The target was YhbY, an RNA-binding protein involved in ribosome assembly, from Clostridia.

Target sequence: MITSKQRATLRSLANRLDTVMQIGKGGITESVITQAQQAISNKEMIKVRVLESALLTTREACEVLAEAIDAEPVQCIGSRFVLYKKNEKNPVIDLGK

The starting design was a 76-residue helical minibinder: SEEEDAEVDRLVQIIEQIEGKPAARAMLRLFRRKIAKLSKKTLRKLYRELVRAYEKSKKRSEEIKEALEEVAKLLQ

Computed backbone of the complex, before any changes:
Amino acid sequence: MITSKQRATLRSLANRLDTVMQIGKGGITESVITQAQQAISNKEMIKVRVLESALLTTREACEVLAEAIDAEPVQCIGSRFVLYKKNEKNPVIDLGK
Amino acid sequence: SEEEDAEVDRLVQIIEQIEGKPAARAMLRLFRRKIAKLSKKTLRKLYRELVRAYEKSKKRSEEIKEALEEVAKLLQ
């Protein structure tokens, strides 16, 4: 469970992220889930863009993918969302605990 | 109405896109929330369209079958 201060730190870091992947009209496929799992395990935080052609809204896509990869939603702004998942073995992001 | 027809089409497409067990659980939860707000008239149309999708589906019928069961619960 992350604190309000830690969440604020994550949102600040999220502003500087580049998108690593996109979700289009194909939706959240097995390939999308695998790609997201690999990216988030390496970086702990990923930004995803939801294309206009997608059937899911940005918030819906955020909820579905977060659940599918067991990650926490950090931010959902415009057509992009950010997920966080701590890598317990090799932490990357310093939340100041 | 045209808006209801579009929503039914969208919901069928959402169920048809489910791939893999992690996505199936999340997508069915989303589906349940969306259909809970629909009128019985729209639910009956959705049921018919899901039956047609099930008949076309040769390998993903389990997810469509679960969607049919959820709609049927609301039509009781």
């Amino acid at each position: 469970m992350i604190t309000s201060k830690q969440r604020a730190t994550l949102r600040s870091l999220a502003n500087r992220l580049d998108t690593v992947m996109q979700i289009g009209k194909g939706g959240i496929t097995e390939s999308v889930i695998t790609q997201a799992q690999q990216a988030i395990s390496n970086k702990e935080m990923i930004k995803v863009r939801v294309l206009e052609s997608a059937l899911l809204t940005t918030r819906e896509a955020c909820e579905v993918l977060a659940e599918a990869i067991d990650a926490e939603p950090v931010q959902c702004i415009g057509s992009r969302f950010v997920l966080y998942k701590k890598n317990e073995k090799n932490p990357v992001i310093d939340l100041g605990k | 109405s045209e808006e209801e027809d579009a929503e039914v089409d969208r919901l069928v497409q959402i169920i048809e896109q489910i791939e893999g067990k992690p996505a199936a659980r999340a997508m069915l939860r989303l589906f349940r929330r969306k259909i809970a707000k629909l009128s019985k008239k729209t639910l009956r149309k959705l049921y018919r369209e899901l039956v047609r999708a099930y008949e076309k589906s040769k390998k993903r019928s389990e997810e469509i079958k679960e969607a049919l069961e959820e709609v049927a619960k609301l039509l009781q």

The site combined target loops, around Lys25 to Thr29 and at Leu55 and Leu56, with a helical face bearing Val64, Ala68 and the acidic Glu60, Glu63 and Glu67. The binder approached it mainly with its first two helices. All structures and binding outcomes here were computed predictions, and none was measured in an experiment. Each variant was made from, and compared with, the template, meaning the best design up to that point.

## Variant 1: A26Y

With A26Y, predicted affinity was lower. Ala26, on the binder's second helix, had rested against the target's Val64 and Glu67. The tyrosine variant could not be placed reliably on the target, so its contacts were unknown. The much larger ring may have been hard to accommodate in this template's arrangement.

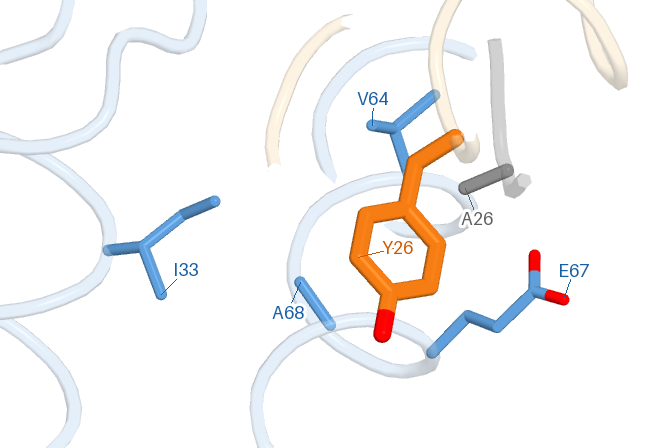
A26Y beside the target's Ile33, Val64, Glu67 and Ala68, with the old side chain in gray, the new one in orange and target residues in blue. Here and below, any dashes link polar atoms that lie close in one sampled model; the text follows the consensus of the predictions, so the two can differ.

## Variant 2: A23F

The A23F variant was expected to be a weaker binder. Ala23, near the start of the second helix, had only grazed the target's Ile28, Ile33 and Ala68. Those nonpolar neighbors could in principle suit phenylalanine, but no dependable model of the complex emerged. The space was possibly too shallow for a ring.

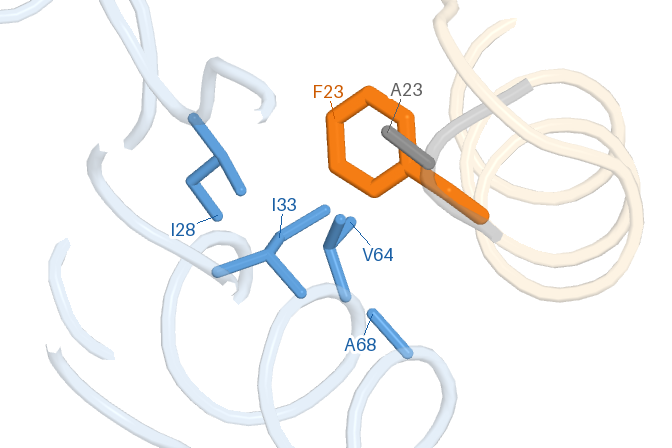
A23F with the target's Ile28, Ile33, Val64 and Ala68.

## Variant 3: E19R

E19R left predicted affinity about the same, and the template was retained. In the loop between the binder's first two helices, Glu19 had lain against the target's Thr29, and arginine did likewise. Reversing the charge created no salt bridge, which suggested that charge mattered little at this position.

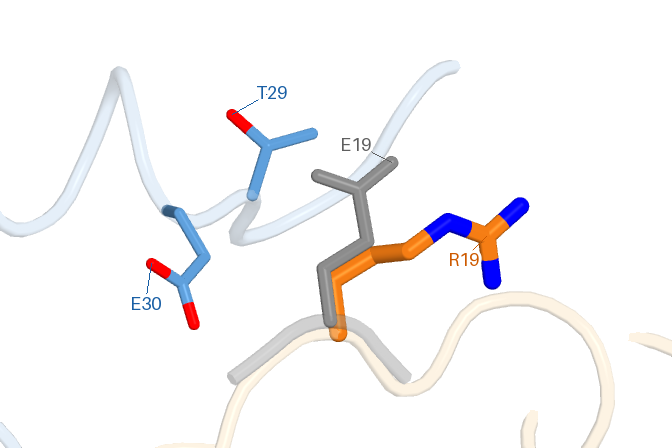
E19R near the target's Thr29 and Glu30.

## Variant 4: A23S

Predicted affinity fell with A23S. Serine added only a hydroxyl to the binder's Ala23, yet the binding mode became uncertain. A polar group may have been poorly satisfied beside the target's Ile28, Ile33 and Ala68, and serine also favors helices less than alanine does. Together with the phenylalanine result, this pointed to a need for something both small and nonpolar.

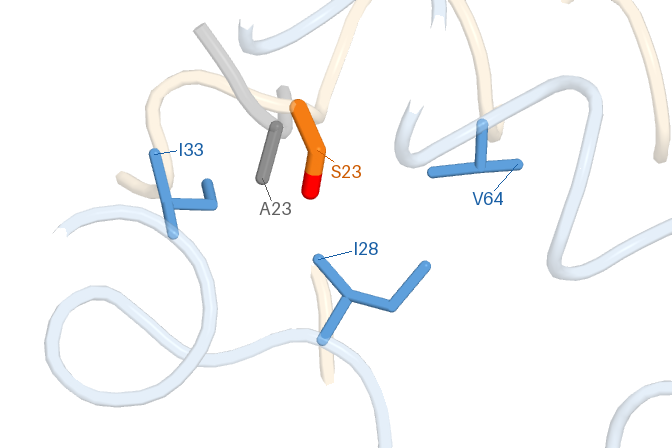
A23S with the target's Ile28, Ile33 and Val64.

## Variant 5: L30E

L30E was expected to make a much weaker binder. Leu30, in the middle of the second helix, had leaned on the target's Glu60. The variant had no trustworthy placement, but a likely explanation was that it exchanged a hydrophobic contact for a negative charge facing an already acidic surface.

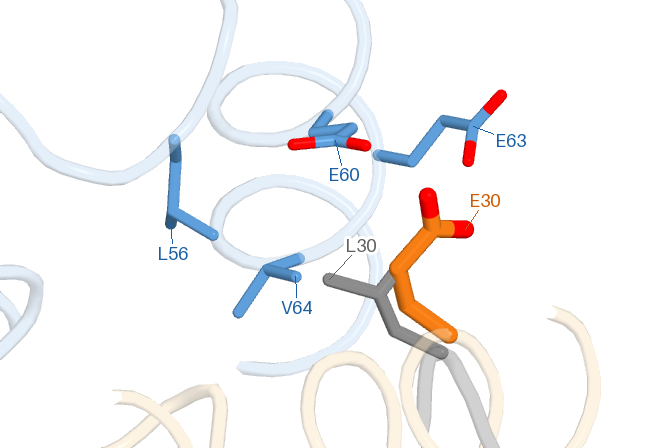
L30E, with the variant laid onto the earlier design's pose, beside the target's Leu56, Glu60, Glu63 and Val64.

## Variant 6: R33L

For R33L, predicted affinity was far lower. Arg33, farther along the second helix, had formed a salt bridge with the target's Glu63. Leucine could supply neither the charge nor the reach, and the complex was no longer modelled with confidence. Pairing with the acidic face therefore appeared important.

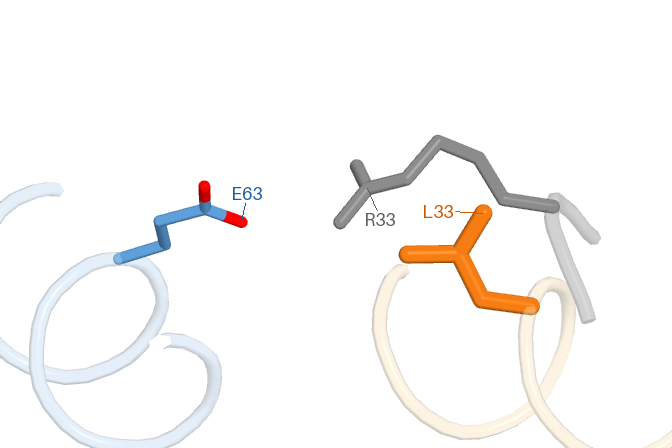
R33L and the target's Glu63.

## Variant 7: R29L

The R29L change lowered predicted affinity sharply. The binder's Arg29, one helical turn before Arg33, had been paired with the target's Glu67. With leucine there, the binder's position was unresolved. This template seemed to rely on that salt bridge too, and a nonpolar side chain was no substitute.

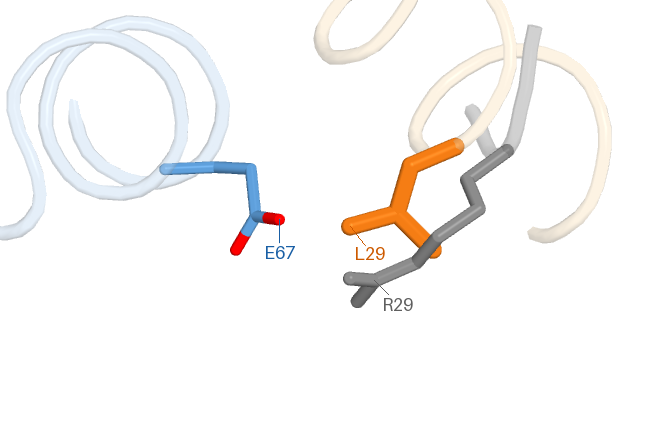
R29L and the target's Glu67.

## Variant 8: I14M and P22F

Combining I14M with P22F gave a design expected to be a weaker binder. Ile14, on the first helix, had touched the target's Leu56, while Pro22, at the start of the second, had met Ala68. Methionine is more flexible than isoleucine, and phenylalanine is much bulkier than proline, so either could have disturbed the fit. No reliable placement was found, and the two effects could not be separated.

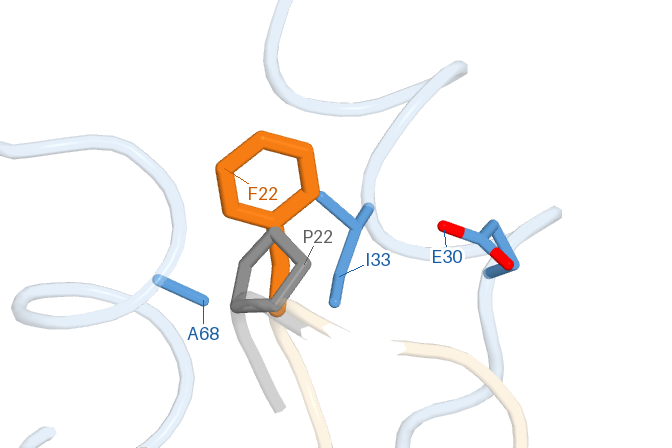
P22F with the target's Glu30, Ile33 and Ala68.

## Variant 9: A26D and R29L

Predicted affinity was much lower with A26D and R29L together, and the complex was poorly defined. The binder's Ala26 had contacted the target's Val64 and Glu67, and Arg29 had bridged to that same glutamate. The pair removed a positive charge and added a negative one nearby, plausibly causing repulsion. However, R29L alone had already produced a large drop, so the aspartate's own effect remained unknown.

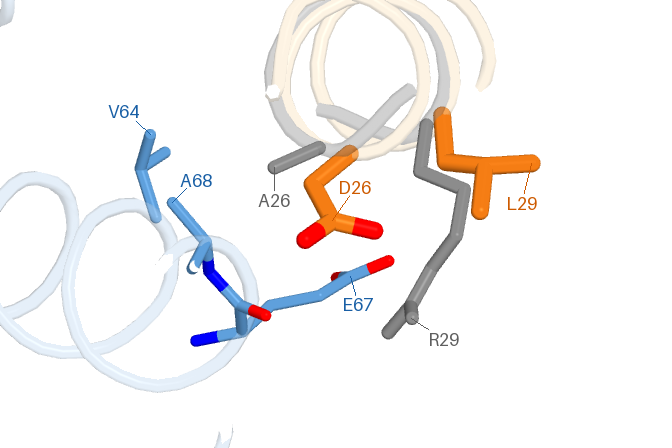
A26D and R29L, with the variant laid onto the earlier design's pose, beside the target's Val64, Glu67 and Ala68.

## Variant 10: Q17V and R33N

The variant carrying Q17V and R33N was expected to be a weaker binder. Gln17, on the first helix, had hydrogen-bonded to the backbone of the target's Lys25, which a valine side chain cannot do. Asparagine at binder position 33 was polar but uncharged, and could not reproduce the salt bridge to the target's Glu63. Either loss might have mattered, and the uncertain model did not distinguish them.

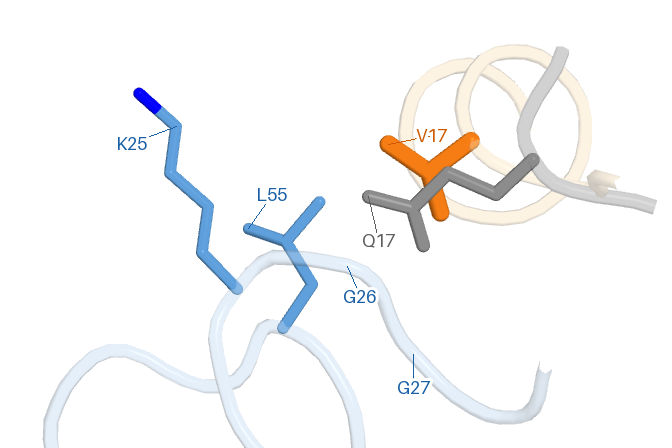
Q17V near the target's Lys25, Gly26, Gly27 and Leu55.

## Variant 11: K21Q

K21Q raised predicted affinity, and this variant became the template. Lys21, at the beginning of the second helix, had made only glancing contact with the target's Glu30, whereas glutamine settled against Thr29. Elsewhere, the binder's Glu19 left the target's Thr29, and Pro22 came away from Ala68. The shorter, neutral side chain may have suited the target's loop better and let this end of the helix seat differently.

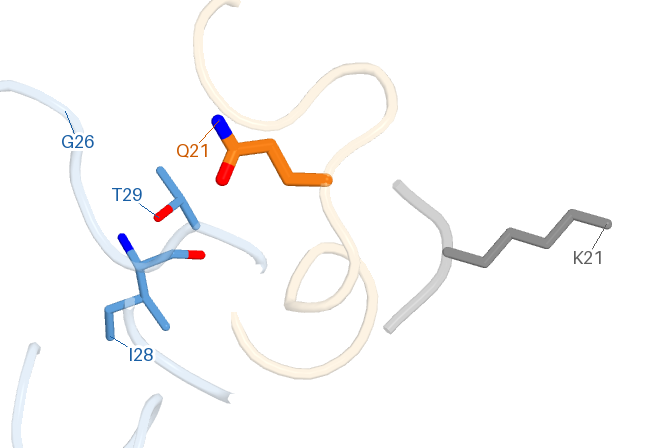
K21Q, with the old binder laid onto the new pose, near the target's Gly26, Ile28 and Thr29.

## Variant 12: A26Y

On the template containing Gln21, A26Y was expected to give a much stronger binder, and it was carried forward. Alanine had touched the target's Val64 and Glu67; tyrosine lay against Glu67 and Ala68, offering a broader surface to the target helix. The binder's Ala23 also gained contact with the target's Thr29, while Arg29 lost contact with Glu67.

The same change had lowered predicted affinity in variant 1, and the two templates differed only by K21Q. One interpretation was that the withdrawal of the binder's Pro22 from the target's Ala68 had opened room for the ring.

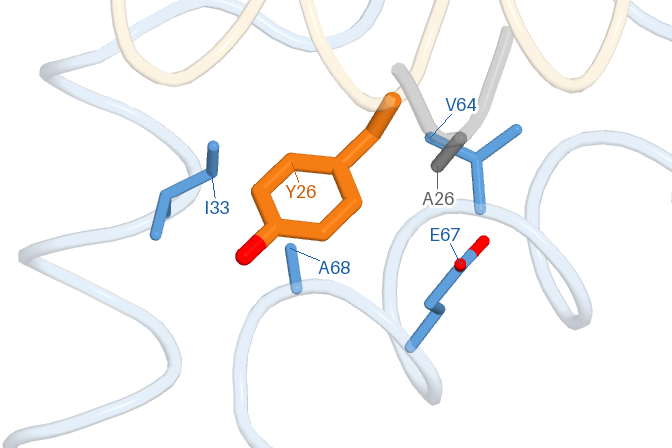
A26Y with the target's Ile33, Val64, Glu67 and Ala68.

## Variant 13: A23K

With A23K, predicted affinity dropped steeply. The binder's Ala23 had been sitting against the target's Thr29, and the lysine variant could not be positioned with any certainty. The nearby target Glu30 might have offered a charge partner, but a long, charged side chain probably did not fit so close to the loop.

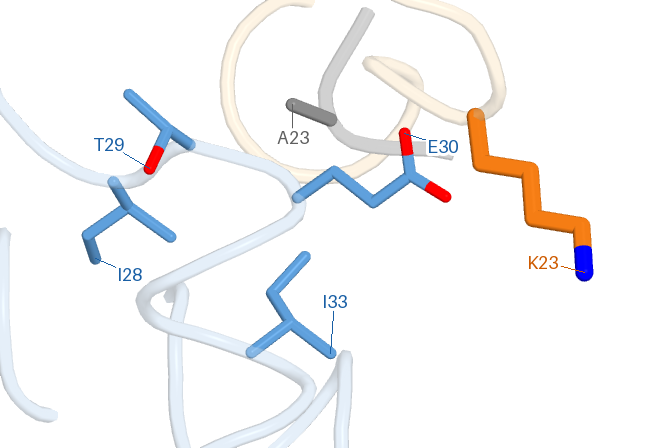
A23K, with the variant laid onto the earlier design's pose, beside the target's Ile28, Thr29, Glu30 and Ile33.

## Variant 14: Q17L and Y26F

Q17L together with Y26F was expected to yield a far weaker binder. The binder's Gln17 had hydrogen-bonded to the target's Lys25 backbone and touched Leu55; leucine did neither and met Gly26 instead. Phenylalanine at binder position 26 kept tyrosine's contacts with the target's Glu67 and Ala68 and also reached Ile33. The lost hydrogen bond was a plausible cause, but a role for the missing tyrosine hydroxyl could not be excluded.

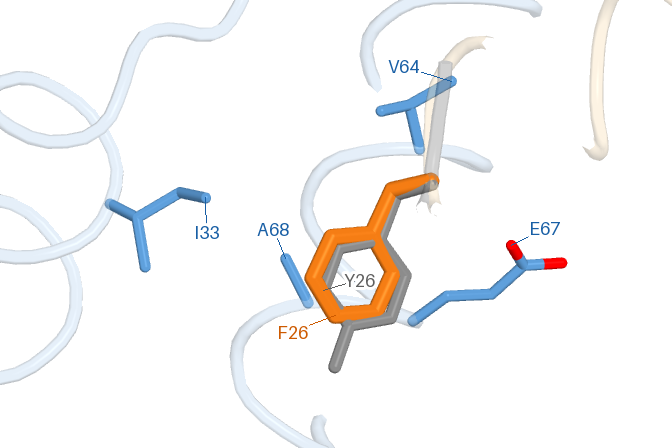
Y26F with the target's Ile33, Val64, Glu67 and Ala68.

## Variant 15: I14V and L30E

Predicted affinity was far lower for I14V with L30E. In the template, the binder's Ile14 had contacted the target's Leu55 and Leu56, and Leu30 had covered Glu60 and Val64. The variant had no dependable binding mode. Glutamate probably met the same repulsion proposed for variant 5, and whether the smaller valine added to the loss was unclear.

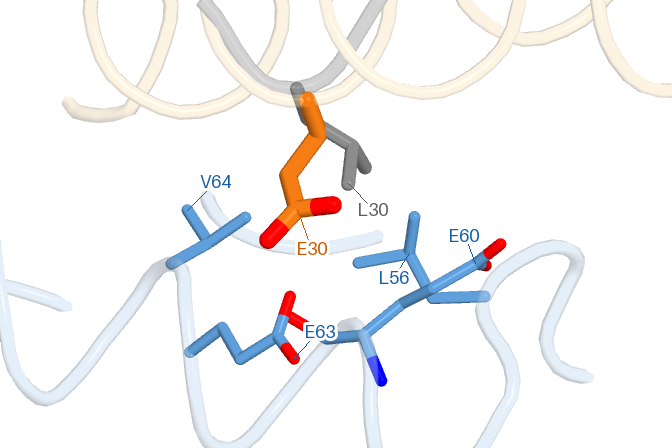
L30E, with the variant laid onto the earlier design's pose, near the target's Leu56, Glu60, Glu63 and Val64.

## Variant 16: P22I and L30F

The design with P22I and L30F was expected to be a stronger binder, and it became the template. Like proline, isoleucine at binder position 22 touched the target's Glu30, but it also formed a backbone hydrogen bond to that residue, as did the neighboring Ala23. Replacing proline frees a backbone NH, which may have helped the helix end engage the carboxylate.

Phenylalanine at binder position 30 kept leucine's contacts with the target's Glu60 and Val64 and extended to Leu56. The binder's Met27 shifted from the target's Val64 to Ile28, Ile14 lost contact with Leu56, and Gln17 lost contact with Leu55. Neither change was tried alone, so the gain belonged to the pair.

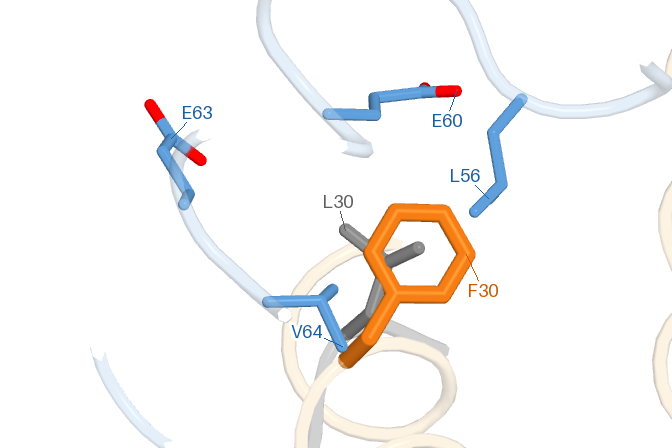
L30F with the target's Leu56, Glu60, Glu63 and Val64.

## The final design

Variant 16 was the best design overall. It carried K21Q, P22I, A26Y and L30F, its interface was modelled with confidence, and its predicted affinity was far higher than that of the start.

Final sequence: SEEEDAEVDRLVQIIEQIEGQIAARYMLRFFRRKIAKLSKKTLRKLYRELVRAYEKSKKRSEEIKEALEEVAKLLQ

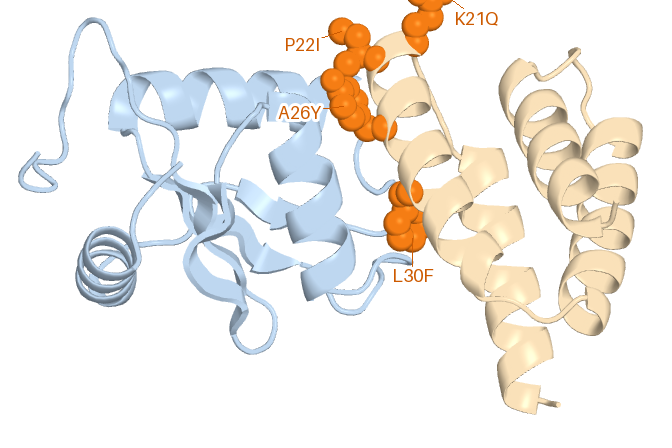
The whole final complex, with the target in pale blue, the binder in pale orange and the side chains that differ from the start as orange spheres.

## What the target wanted from a binder

The predictions favored a hydrophobic center on the binder's second helix. Tyr26 lay against the target's Glu67 and Ala68, Met27 against Ile28 and Leu56, and Phe30 against Leu56, Glu60 and Val64. From the first helix, Gln13 and Ile14 met the target's Leu55.

Positive side chains were favored around that center. The binder's Arg10 and Lys34 paired with the target's Glu60, and Arg10 also hydrogen-bonded to the Leu55 backbone. Arg33 ended up paired with Glu67 in place of Glu63, while Arg29 mattered in the starting design but made no contact in the final one.

Near the target's Thr29 and Glu30, the predictions favored glutamine at binder position 21, a small nonpolar alanine at 23 and, at least alongside Phe30, isoleucine with its free backbone NH at 22. They disfavored glutamate at 30, leucine in place of either second-helix salt-bridging arginine, and bulky, polar or charged replacements at 23. Nonpolar replacements for Gln17 also fared poorly, though only in combination with other changes. Tyrosine at 26 was favored only once Gln21 was present, so the value of a large side chain depended on its surroundings.